Researcher: The target is a bacterial Transposase IS110-like N-terminal domain-containing protein, or possibly one domain of it: MTTRQRSTSSSTDPPVRREVVLGVDTHGEVHVAAVVSLLGKVLGTESFPATAVGYRRLLVWARKLGTVRRAGVEGTGTFGGGLSRYLLAQQIQVFEVNRPL

The starting binder is a nanobody, numbered sequentially along its chain: QVQLVESGGGLVQAGGSLRLSCAASGSSISGAYAGWYRQAPGKQRELVAAISPDGSTEYADSVKGRFTLSRDNAKNTVYLQMNSLKPEDTAVYYCNVPLTRSYWGQGTQVTVSS

The predicted pose of the binder on its target:
């Protein structure tokens, strides 16, 4: 048995994208998300329903733009708690913000 | 498979300049995102400069106007030109290329004396 079993070094895998930060603002029944580079450039924005399906779609979309390790979520809004719990379950560090980064 | 080798670090007086190089082997990095991070003793590693596949660059506020990142695709190398160096720029500098996995160089020490 060789050691090359697991390490993700396959050249046929999709490229690992740059690290980005997810920022989410809450507006009633929707979450407005932005993906921002580590140095502050907005790479995309999109809106999603504040529902379980919406949380999954938001994260799938964000991951197309980069590797998400951290997310800033507005906790003062009506719906930030559900998304925060979802993202934590996905191994994403969540911090509170007054607006998306 | 990809190896990154940084060079060009050293000791320099404040106000001086250094040029760091990150030479890649094993695969082309010409279409890749690449970044320079630095880590001072007791501090978290921080991204200071990055270049996107399309050639656009971004810089941390602390280095804007002083550092310039460039790429030479023919040599499979990225460069960090560091001008007007300050003691707070003292750190180990690391090249990073996030391909199929995240590749890092060994680091090169930059020491800026007053």
């Amino acid at each position: 048995m060789t050691t090359r079993q697991r390490s993700t070094s396959s050249s046929t895998d999709p490229p690992v994208r740059r690290e980005v930060v997810l920022g989410v603002d809450t507006h009633g029944e929707v979450h407005v998300a932005a993906v921002v580079s580590l140095l502050g450039k907005v790479l995309g924005t999109e809106s999603f329903p504040a529902t379980a399906v919406g949380y999954r779609r938001l994260l799938v979309w964000a991951r197309k733009l980069g590797t998400v390790r951290r997310a800033g979520v507005e906790g003062t809004g009506t719906f930030g708690g559900g998304l925060s719990r979802y993202l934590l379950a996905q191994q994403i560090q969540v911090f509170e913000v007054n607006r998306p980064l | 498979q990809v190896q990154l080798v940084e060079s060009g670090g050293g000791l320099v007086q404040a106000g001086g300049s250094l040029r760091l190089s990150c030479a890649a082997s094993g695969s082309s990095i010409s279409g890749a995102y690449a970044g320079w991070y630095r880590q001072a003793p007791g501090k978290q590693r921080e991204l200071v400069a990055a270049i996107s596949p399309d050639g656009s660059t971004e810089y941390a506020d602390s280095v804007k106007g002083r550092f310039t990142l460039s790429r030479d695709n023919a040599k499979n190398t990225v460069y960090l030109q560091m001008n007007s160096l300050k003691p707070e720029d003292t750190a180990v500098y690391y090249c990073n290329v996030p391909l199929t996995r995240s590749y890092w160089g060994q680091g090169t020490q930059v020491t800026v004396s007053s």

Where do they meet?

Modeller: Mainly at two target loops, Ser11 to Arg18 and Ser37 to Lys41. Binder Tyr33, Ser52 and Glu58 engage target Arg18, and Glu58 also reaches the second loop, as does framework Leu47. In CDR3, Leu99 and Thr100 meet target Val16 and Ser11. All structures and binding outcomes here are computed, not measured.

Researcher: Do the binder substitutions p.Tyr59Phe, p.Pro98Tyr and p.Leu99Tyr together weaken or strengthen the association?

Modeller: They are predicted to weaken it greatly. Originally, Tyr59 in CDR2 grazes target Leu39, Pro98 in CDR3 lies beside target Val16 to Arg18, and Leu99 shares a backbone hydrogen bond with Val16. The variant has no reliable pose. Replacing the rigid proline may unsettle CDR3.

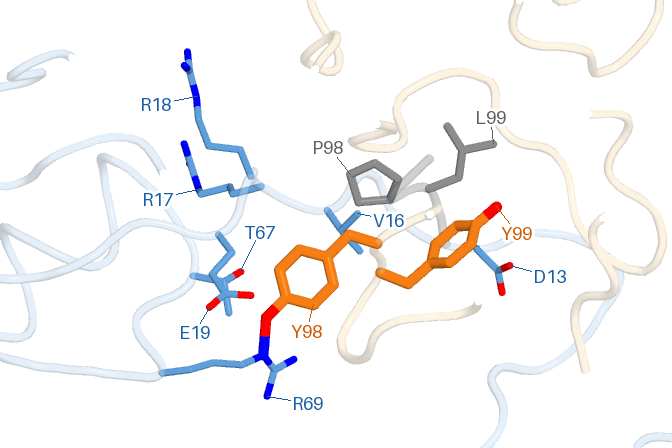
Binder p.Pro98Tyr and p.Leu99Tyr near target Val16, Arg17 and Arg18, with old side chains gray, new ones orange and target residues blue. Here and below, any dashes link polar atoms that lie close in one sampled model; some don't hold up in repeat predictions, and the text doesn't count them.

Researcher: Will the target be bound less tightly after p.Pro98Tyr with p.Thr100Ser?

Modeller: Yes, much less tightly, by prediction. Serine drops a methyl group from Thr100, which rests against target Ser11, and no convincing complex emerges. The recurring proline substitution is a suspect, though it is not isolated.

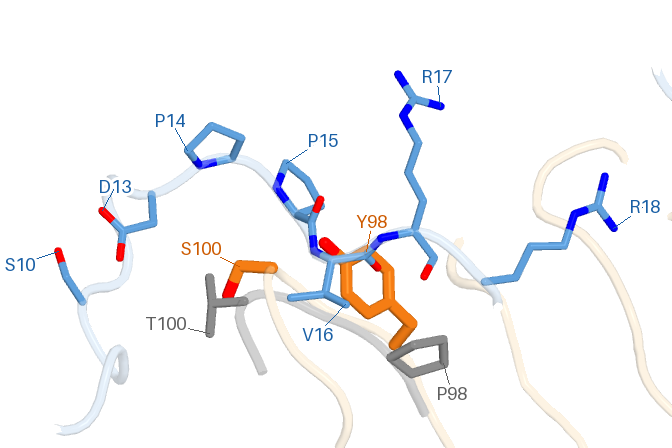
Binder p.Pro98Tyr and p.Thr100Ser overlaid on the earlier pose, near target Asp13 to Arg18.

Researcher: Give me a call on p.Tyr33Leu, p.Leu99Lys and p.Arg101Glu: keep, cut, or indifferent?

Modeller: Cut; predicted binding worsens. CDR1 loses the ring lying against target Arg18, while CDR3 gains a lysine at its Val16 contact and reverses the charge of the peripheral Arg101. The placement is uncertain, but lysine may be unwelcome near the target's arginines.

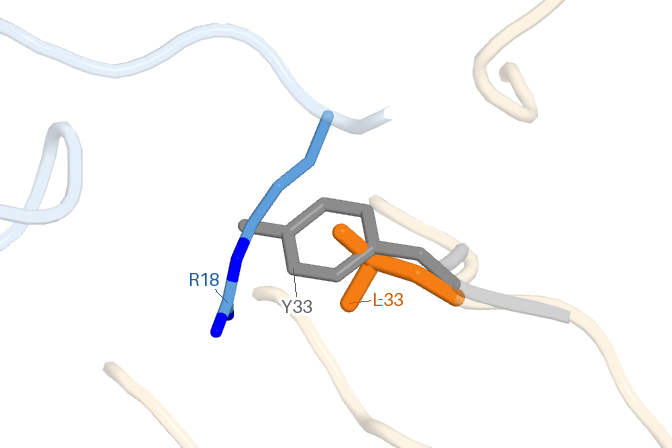
Binder p.Tyr33Leu overlaid on the earlier pose, beside target Arg18.

Researcher: What do p.Tyr33Asp, p.Ser52Ala and p.Pro98Leu do to the association?

Modeller: They weaken it sharply in the prediction, leaving no trustworthy pose. Aspartate could complement the target's arginines, but alanine lacks the hydroxyl through which Ser52 in CDR2 bonds to Arg18, and leucine removes the proline's constraint. Either loss might outweigh a favorable charge.

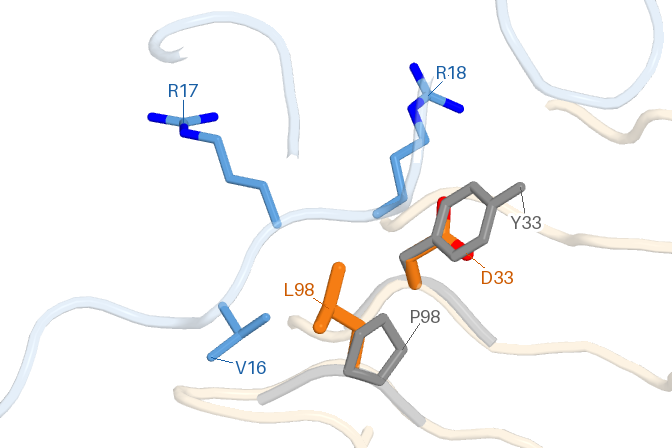
Binder p.Pro98Leu and p.Tyr33Asp overlaid on the earlier pose, near target Val16, Arg17 and Arg18.

Researcher: Is the target held less tightly with p.Tyr33Val and p.Leu99Arg?

Modeller: Yes, the expected hold is far looser, with no settled arrangement. Valine offers target Arg18 less surface than tyrosine does, and Arg99 would bring positive charge near an already basic stretch. The starting binder remains the best design so far.

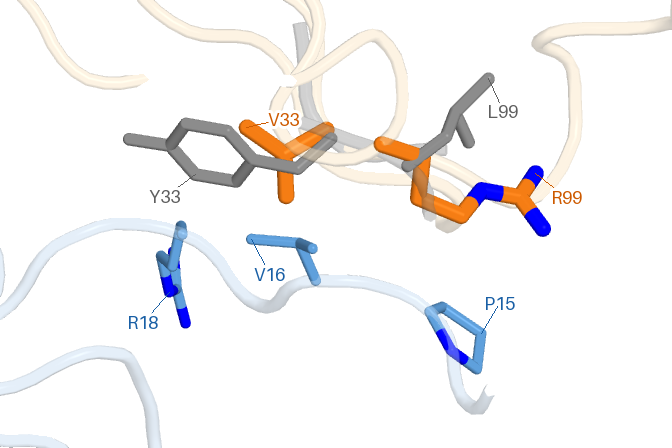
Binder p.Tyr33Val and p.Leu99Arg overlaid on the earlier pose, near target Pro15, Val16 and Arg18.

Researcher: Keep or cut p.Tyr33Asp, p.Pro53Tyr and p.Leu99Tyr?

Modeller: Keep; predicted binding improves, making this the best design so far. The pose shifts. Where Tyr33 simply leaned on target Arg18, Asp33 contacts both arginines, forming a salt bridge with Arg17 and a hydrogen bond to the Arg18 backbone. Tyr53 in CDR2 lies against Arg17, whereas proline had no steady contact. Tyr99 trades leucine's backbone bond with Val16 for contact with target Asp13, Pro14 and Pro15, plausibly because aromatic rings sit well on prolines. Binder Pro98 settles against Arg18, while Leu47 loses target Leu38. Asp33 and Tyr99 each appeared in poorer designs, so their surroundings seem to matter.

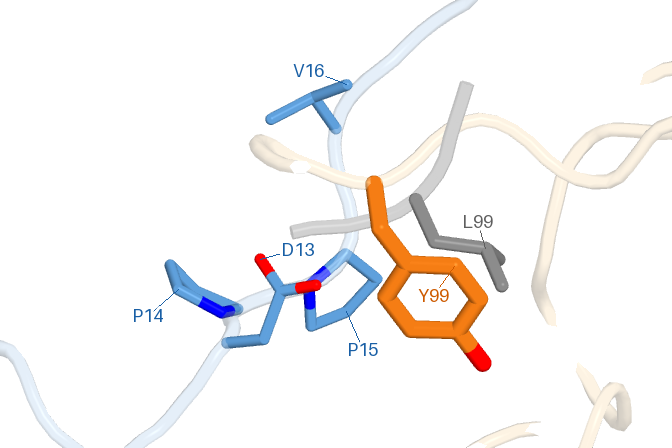
Binder p.Leu99Tyr beside target Asp13, Pro14, Pro15 and Val16.

Researcher: On that new background, do p.Ala34Trp and p.Ser52Glu weaken or strengthen the association?

Modeller: They weaken the modelled association greatly. Ala34 in CDR1 has no steady target contact, while Ser52 hydrogen-bonds to target Arg18. No dependable pose results. Glutamate could pair with arginine but needs more room than serine, and tryptophan may crowd the nanobody's own fold.

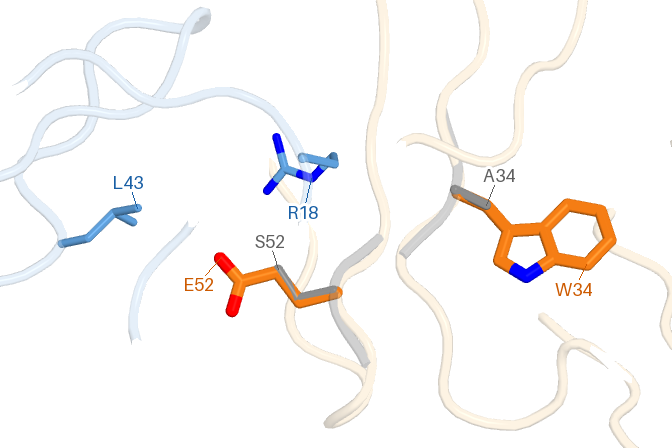
Binder p.Ser52Glu and p.Ala34Trp overlaid on the earlier pose, with target Arg18 and Leu43.

Researcher: Will binding be less tight after p.Asp33Trp and p.Tyr103Gln?

Modeller: Yes, it is predicted to be much less tight. Tryptophan cannot make Asp33's salt bridge to target Arg17, and glutamine replaces the CDR3 tyrosine that hydrogen-bonds to target Asp13. With the docking unresolved, either change could be responsible.

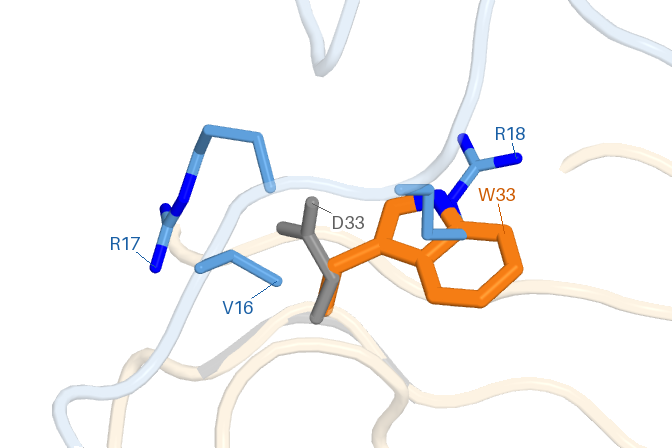
Binder p.Asp33Trp overlaid on the earlier pose, near target Val16, Arg17 and Arg18.

Researcher: What is your call on p.Asp33Asn with p.Tyr103Phe?

Modeller: Cut; computed binding falls steeply, and no clear pose forms. Both substitutions roughly preserve shape, but one removes the charge facing target Arg17 and the other the hydroxyl that bonds to target Asp13. That suggests at least one of these polar groups matters.

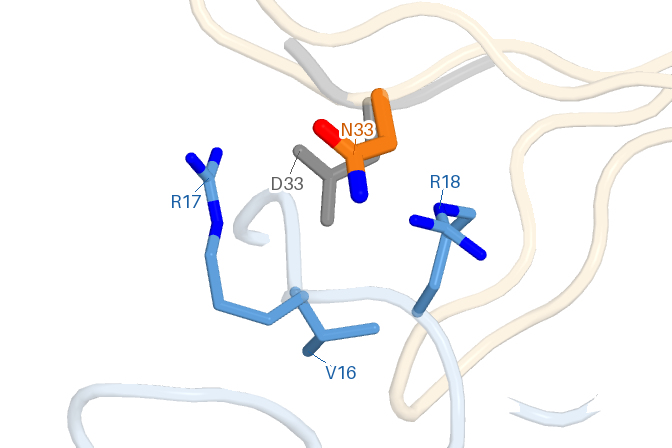
Binder p.Asp33Asn overlaid on the earlier pose, near target Val16, Arg17 and Arg18.

Researcher: Does the variant with p.Ala32Ser, p.Tyr53Gly and p.Tyr99Leu associate more weakly or more strongly?

Modeller: Far more weakly, the prediction says. Ala32 in CDR1 has no steady contact here, but the other substitutions remove the rings against target Arg17 and Asp13 to Pro15. The binder finds no firm placement, suggesting that Asp33 needs supporting contacts.

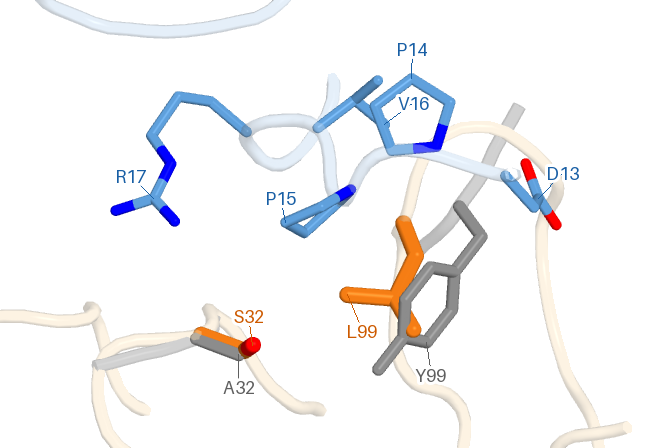
Binder p.Tyr99Leu and p.Ala32Ser overlaid on the earlier pose, near target Asp13 to Arg17.

Researcher: Is the target bound less tightly after p.Ala50Met and p.Tyr59Phe?

Modeller: No, more tightly in the prediction, so both carry forward in the best design so far. Met50 in CDR2 contacts target Arg18 as alanine did, and Phe59 only skims target Leu39, like tyrosine. Elsewhere, binder Val97 gains contact with target Pro15, and Pro98 with Arg17. Flexible methionine may fit more snugly along the arginine's hydrocarbon stem, though the contacts cannot assign the credit.

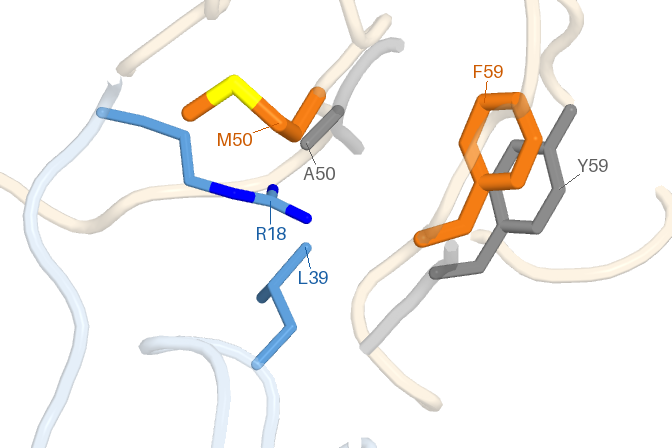
Binder p.Ala50Met and p.Tyr59Phe with target Arg18 and Leu39.

Researcher: Keep, cut, or indifferent for p.Ser52Glu, p.Tyr99Arg and p.Thr100Ile?

Modeller: Cut; expected binding worsens. Glu52 replaces a hydrogen bond with salt bridges to target Arg17 and Arg18, but the pose shifts. Arg99 meets Val16 instead of Asp13 to Pro15, and Ile100 loses threonine's faint contacts. Binder Ala32 and Val97 leave Pro15, and Pro98 loses a backbone hydrogen bond with Val16. The added salt bridges apparently cannot repay those losses.

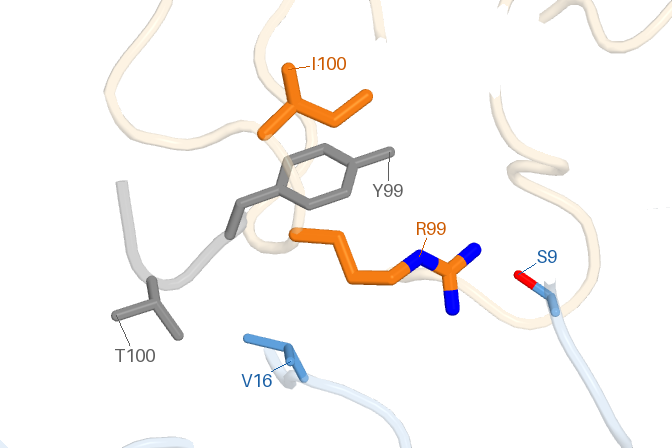
Binder p.Tyr99Arg and p.Thr100Ile near target Ser9 and Val16, with the old binder overlaid on the new pose.

Researcher: Do p.Asp33Arg and p.Tyr53Leu weaken or strengthen the association?

Modeller: They are predicted to weaken it severely, with no credible pose. Both original residues engage target Arg17. Arginine at 33 probably turns attraction into repulsion, and leucine lacks the flat ring that can lie along an arginine.

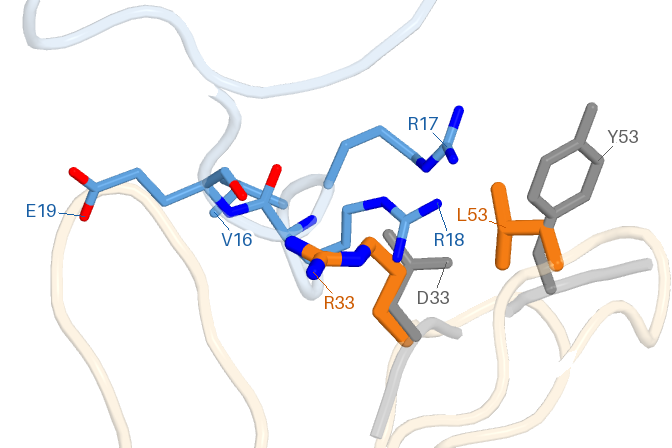
Binder p.Asp33Arg and p.Tyr53Leu overlaid on the earlier pose, near target Val16 to Glu19.

Researcher: Will the hold be looser with p.Gly26Asn and p.Ser52Thr?

Modeller: No, the modelled hold is tighter, and this becomes the best design so far. Asn26 in CDR1 brushes target Ser11, where glycine had no steady contact. Thr52 rests against target Arg18 instead of hydrogen-bonding to it, and binder Gly31 gains a backbone hydrogen bond to Arg17. Threonine's extra methyl may improve the fit, but its effect is not separated from asparagine's.

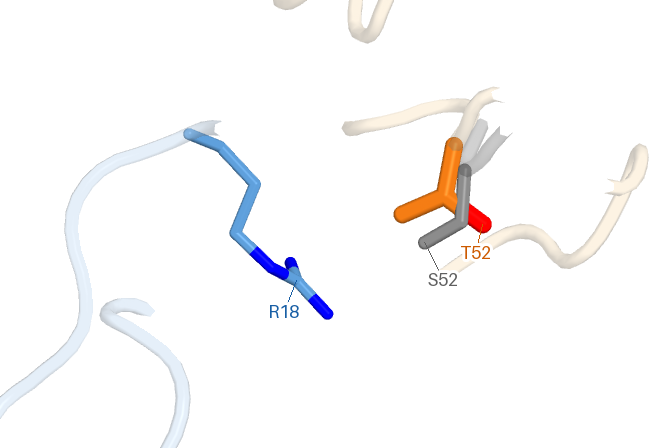
Binder p.Ser52Thr beside target Arg18.

Researcher: Would you keep or cut p.Asp33Ala with p.Tyr99Phe?

Modeller: Cut; predicted binding is far worse. The binder adopts a different pose. Ala33 has none of aspartate's bonds to the arginines and merely grazes target Leu38. Phe99 leaves the prolines for another target patch, including Gly23, Glu74 and Phe95. Losing the charge may release the original site, though the missing hydroxyl could contribute.

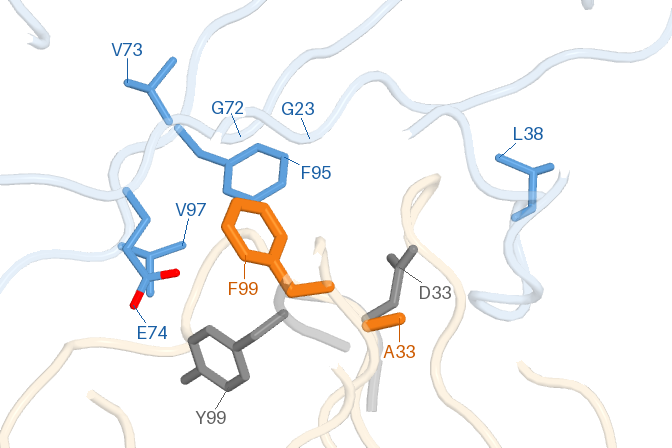
Binder p.Tyr99Phe and p.Asp33Ala near target Leu38, Glu74 and Phe95, with the old binder overlaid on the new pose.

Researcher: How do p.Met50Phe, p.Thr100Val and p.Arg101Thr affect the association?

Modeller: They weaken it greatly in the prediction. Phe50 still contacts target Arg18, Val100 loses threonine's light touch on Val16, and position 101 has no steady contact either way. The pose shifts: binder Gly31 and Asp33 gain backbone bonds to Val16, and Asp33 a salt bridge with Arg18. However, Gly31 loses Arg17, Ala32 loses Pro15 and Thr52 loses Arg18. The rigid ring may displace a loop that methionine accommodates.

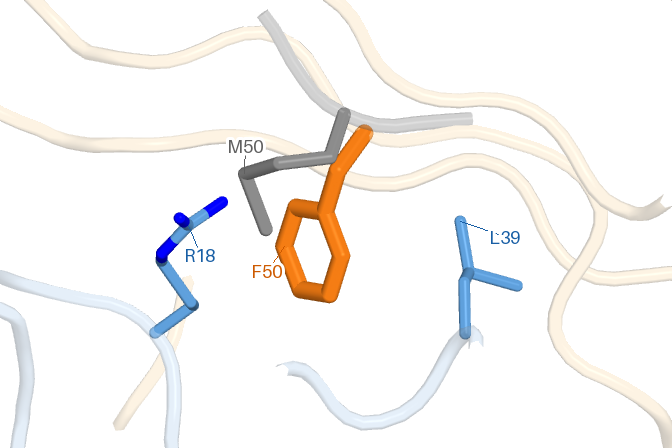
Binder p.Met50Phe with target Arg18 and Leu39.

Researcher: Is the target bound less tightly after p.Gly31Val and p.Glu58Met?

Modeller: Yes, far less tightly, as computed, and the pose is undetermined. Glu58 in CDR2 links both target loops, with a salt bridge to Arg18, a hydrogen bond to Ser37 and contact with Leu39 and Lys41. Methionine lacks its carboxylate. Valine may also disturb the Gly31 backbone that bonds to Arg17.

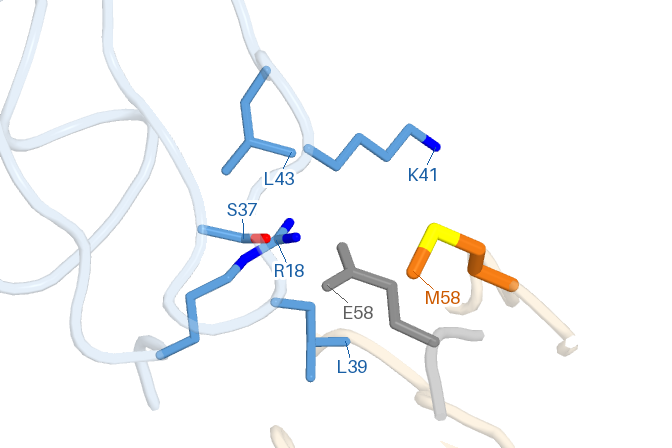
Binder p.Glu58Met among target Arg18, Ser37, Leu39 and Lys41.

Researcher: Give me a call on p.Ser27Arg, p.Glu58Leu and p.Val97Tyr.

Modeller: Cut; predicted binding drops heavily, with no well-defined complex. Leucine again removes the carboxylate serving target Arg18 and Ser37. Bulkier residues also replace Ser27 in CDR1, just within reach of target Asp13 and Pro15, and Val97 in CDR3, against Pro15, so crowding may contribute.

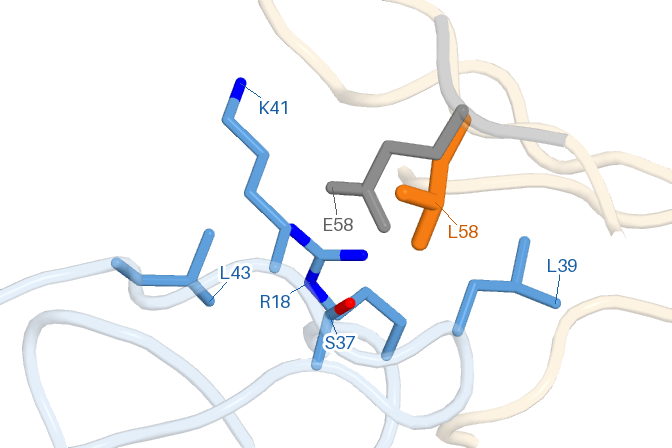
Binder p.Glu58Leu overlaid on the earlier pose, among target Arg18, Ser37, Leu39 and Lys41.

Researcher: Which design is best overall?

Modeller: The one combining p.Gly26Asn, p.Tyr33Asp, p.Ala50Met, p.Ser52Thr, p.Pro53Tyr, p.Tyr59Phe and p.Leu99Tyr. It is predicted to bind far better than the start, with a confidently modelled interface: QVQLVESGGGLVQAGGSLRLSCAASNSSISGADAGWYRQAPGKQRELVAMITYDGSTEFADSVKGRFTLSRDNAKNTVYLQMNSLKPEDTAVYYCNVPYTRSYWGQGTQVTVSS

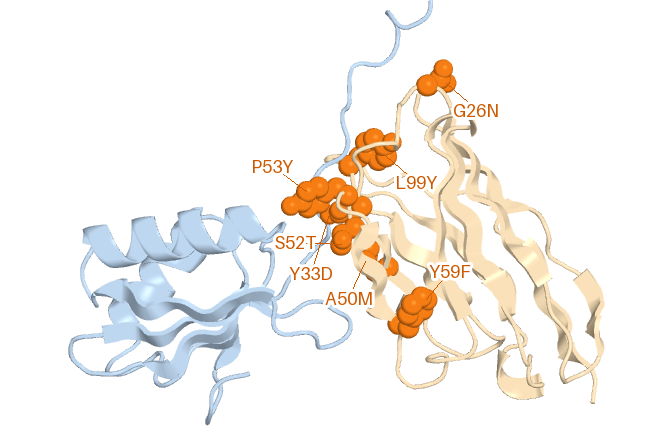
The final complex, with the target pale blue, the binder pale orange and side chains that differ from the start as orange spheres.

Researcher: What does this target want from a binder?

Modeller: The predictions favor acidic residues and close packing around target Arg17 and Arg18. Binder Asp33 pairs with Arg17, flanked by aromatic Tyr53 and the Gly31 backbone. Glu58 pairs with Arg18 and reaches the second loop, where hydrophobic Leu47 meets target Leu38 and Leu39. Flexible Met50 and small Thr52 lie along Arg18.

For target Pro14 to Val16, they favor an aromatic binder Tyr99 against the prolines, compact Ala32 and Val97 beside Pro15, and Pro98 making a backbone bond with Val16.

They disfavor designs that lose the acids at binder positions 33 or 58, replace Pro98, put positive charge at 33 or 99, or add a rigid ring at 50. Since every substitution comes with others, these preferences are inferences from combinations.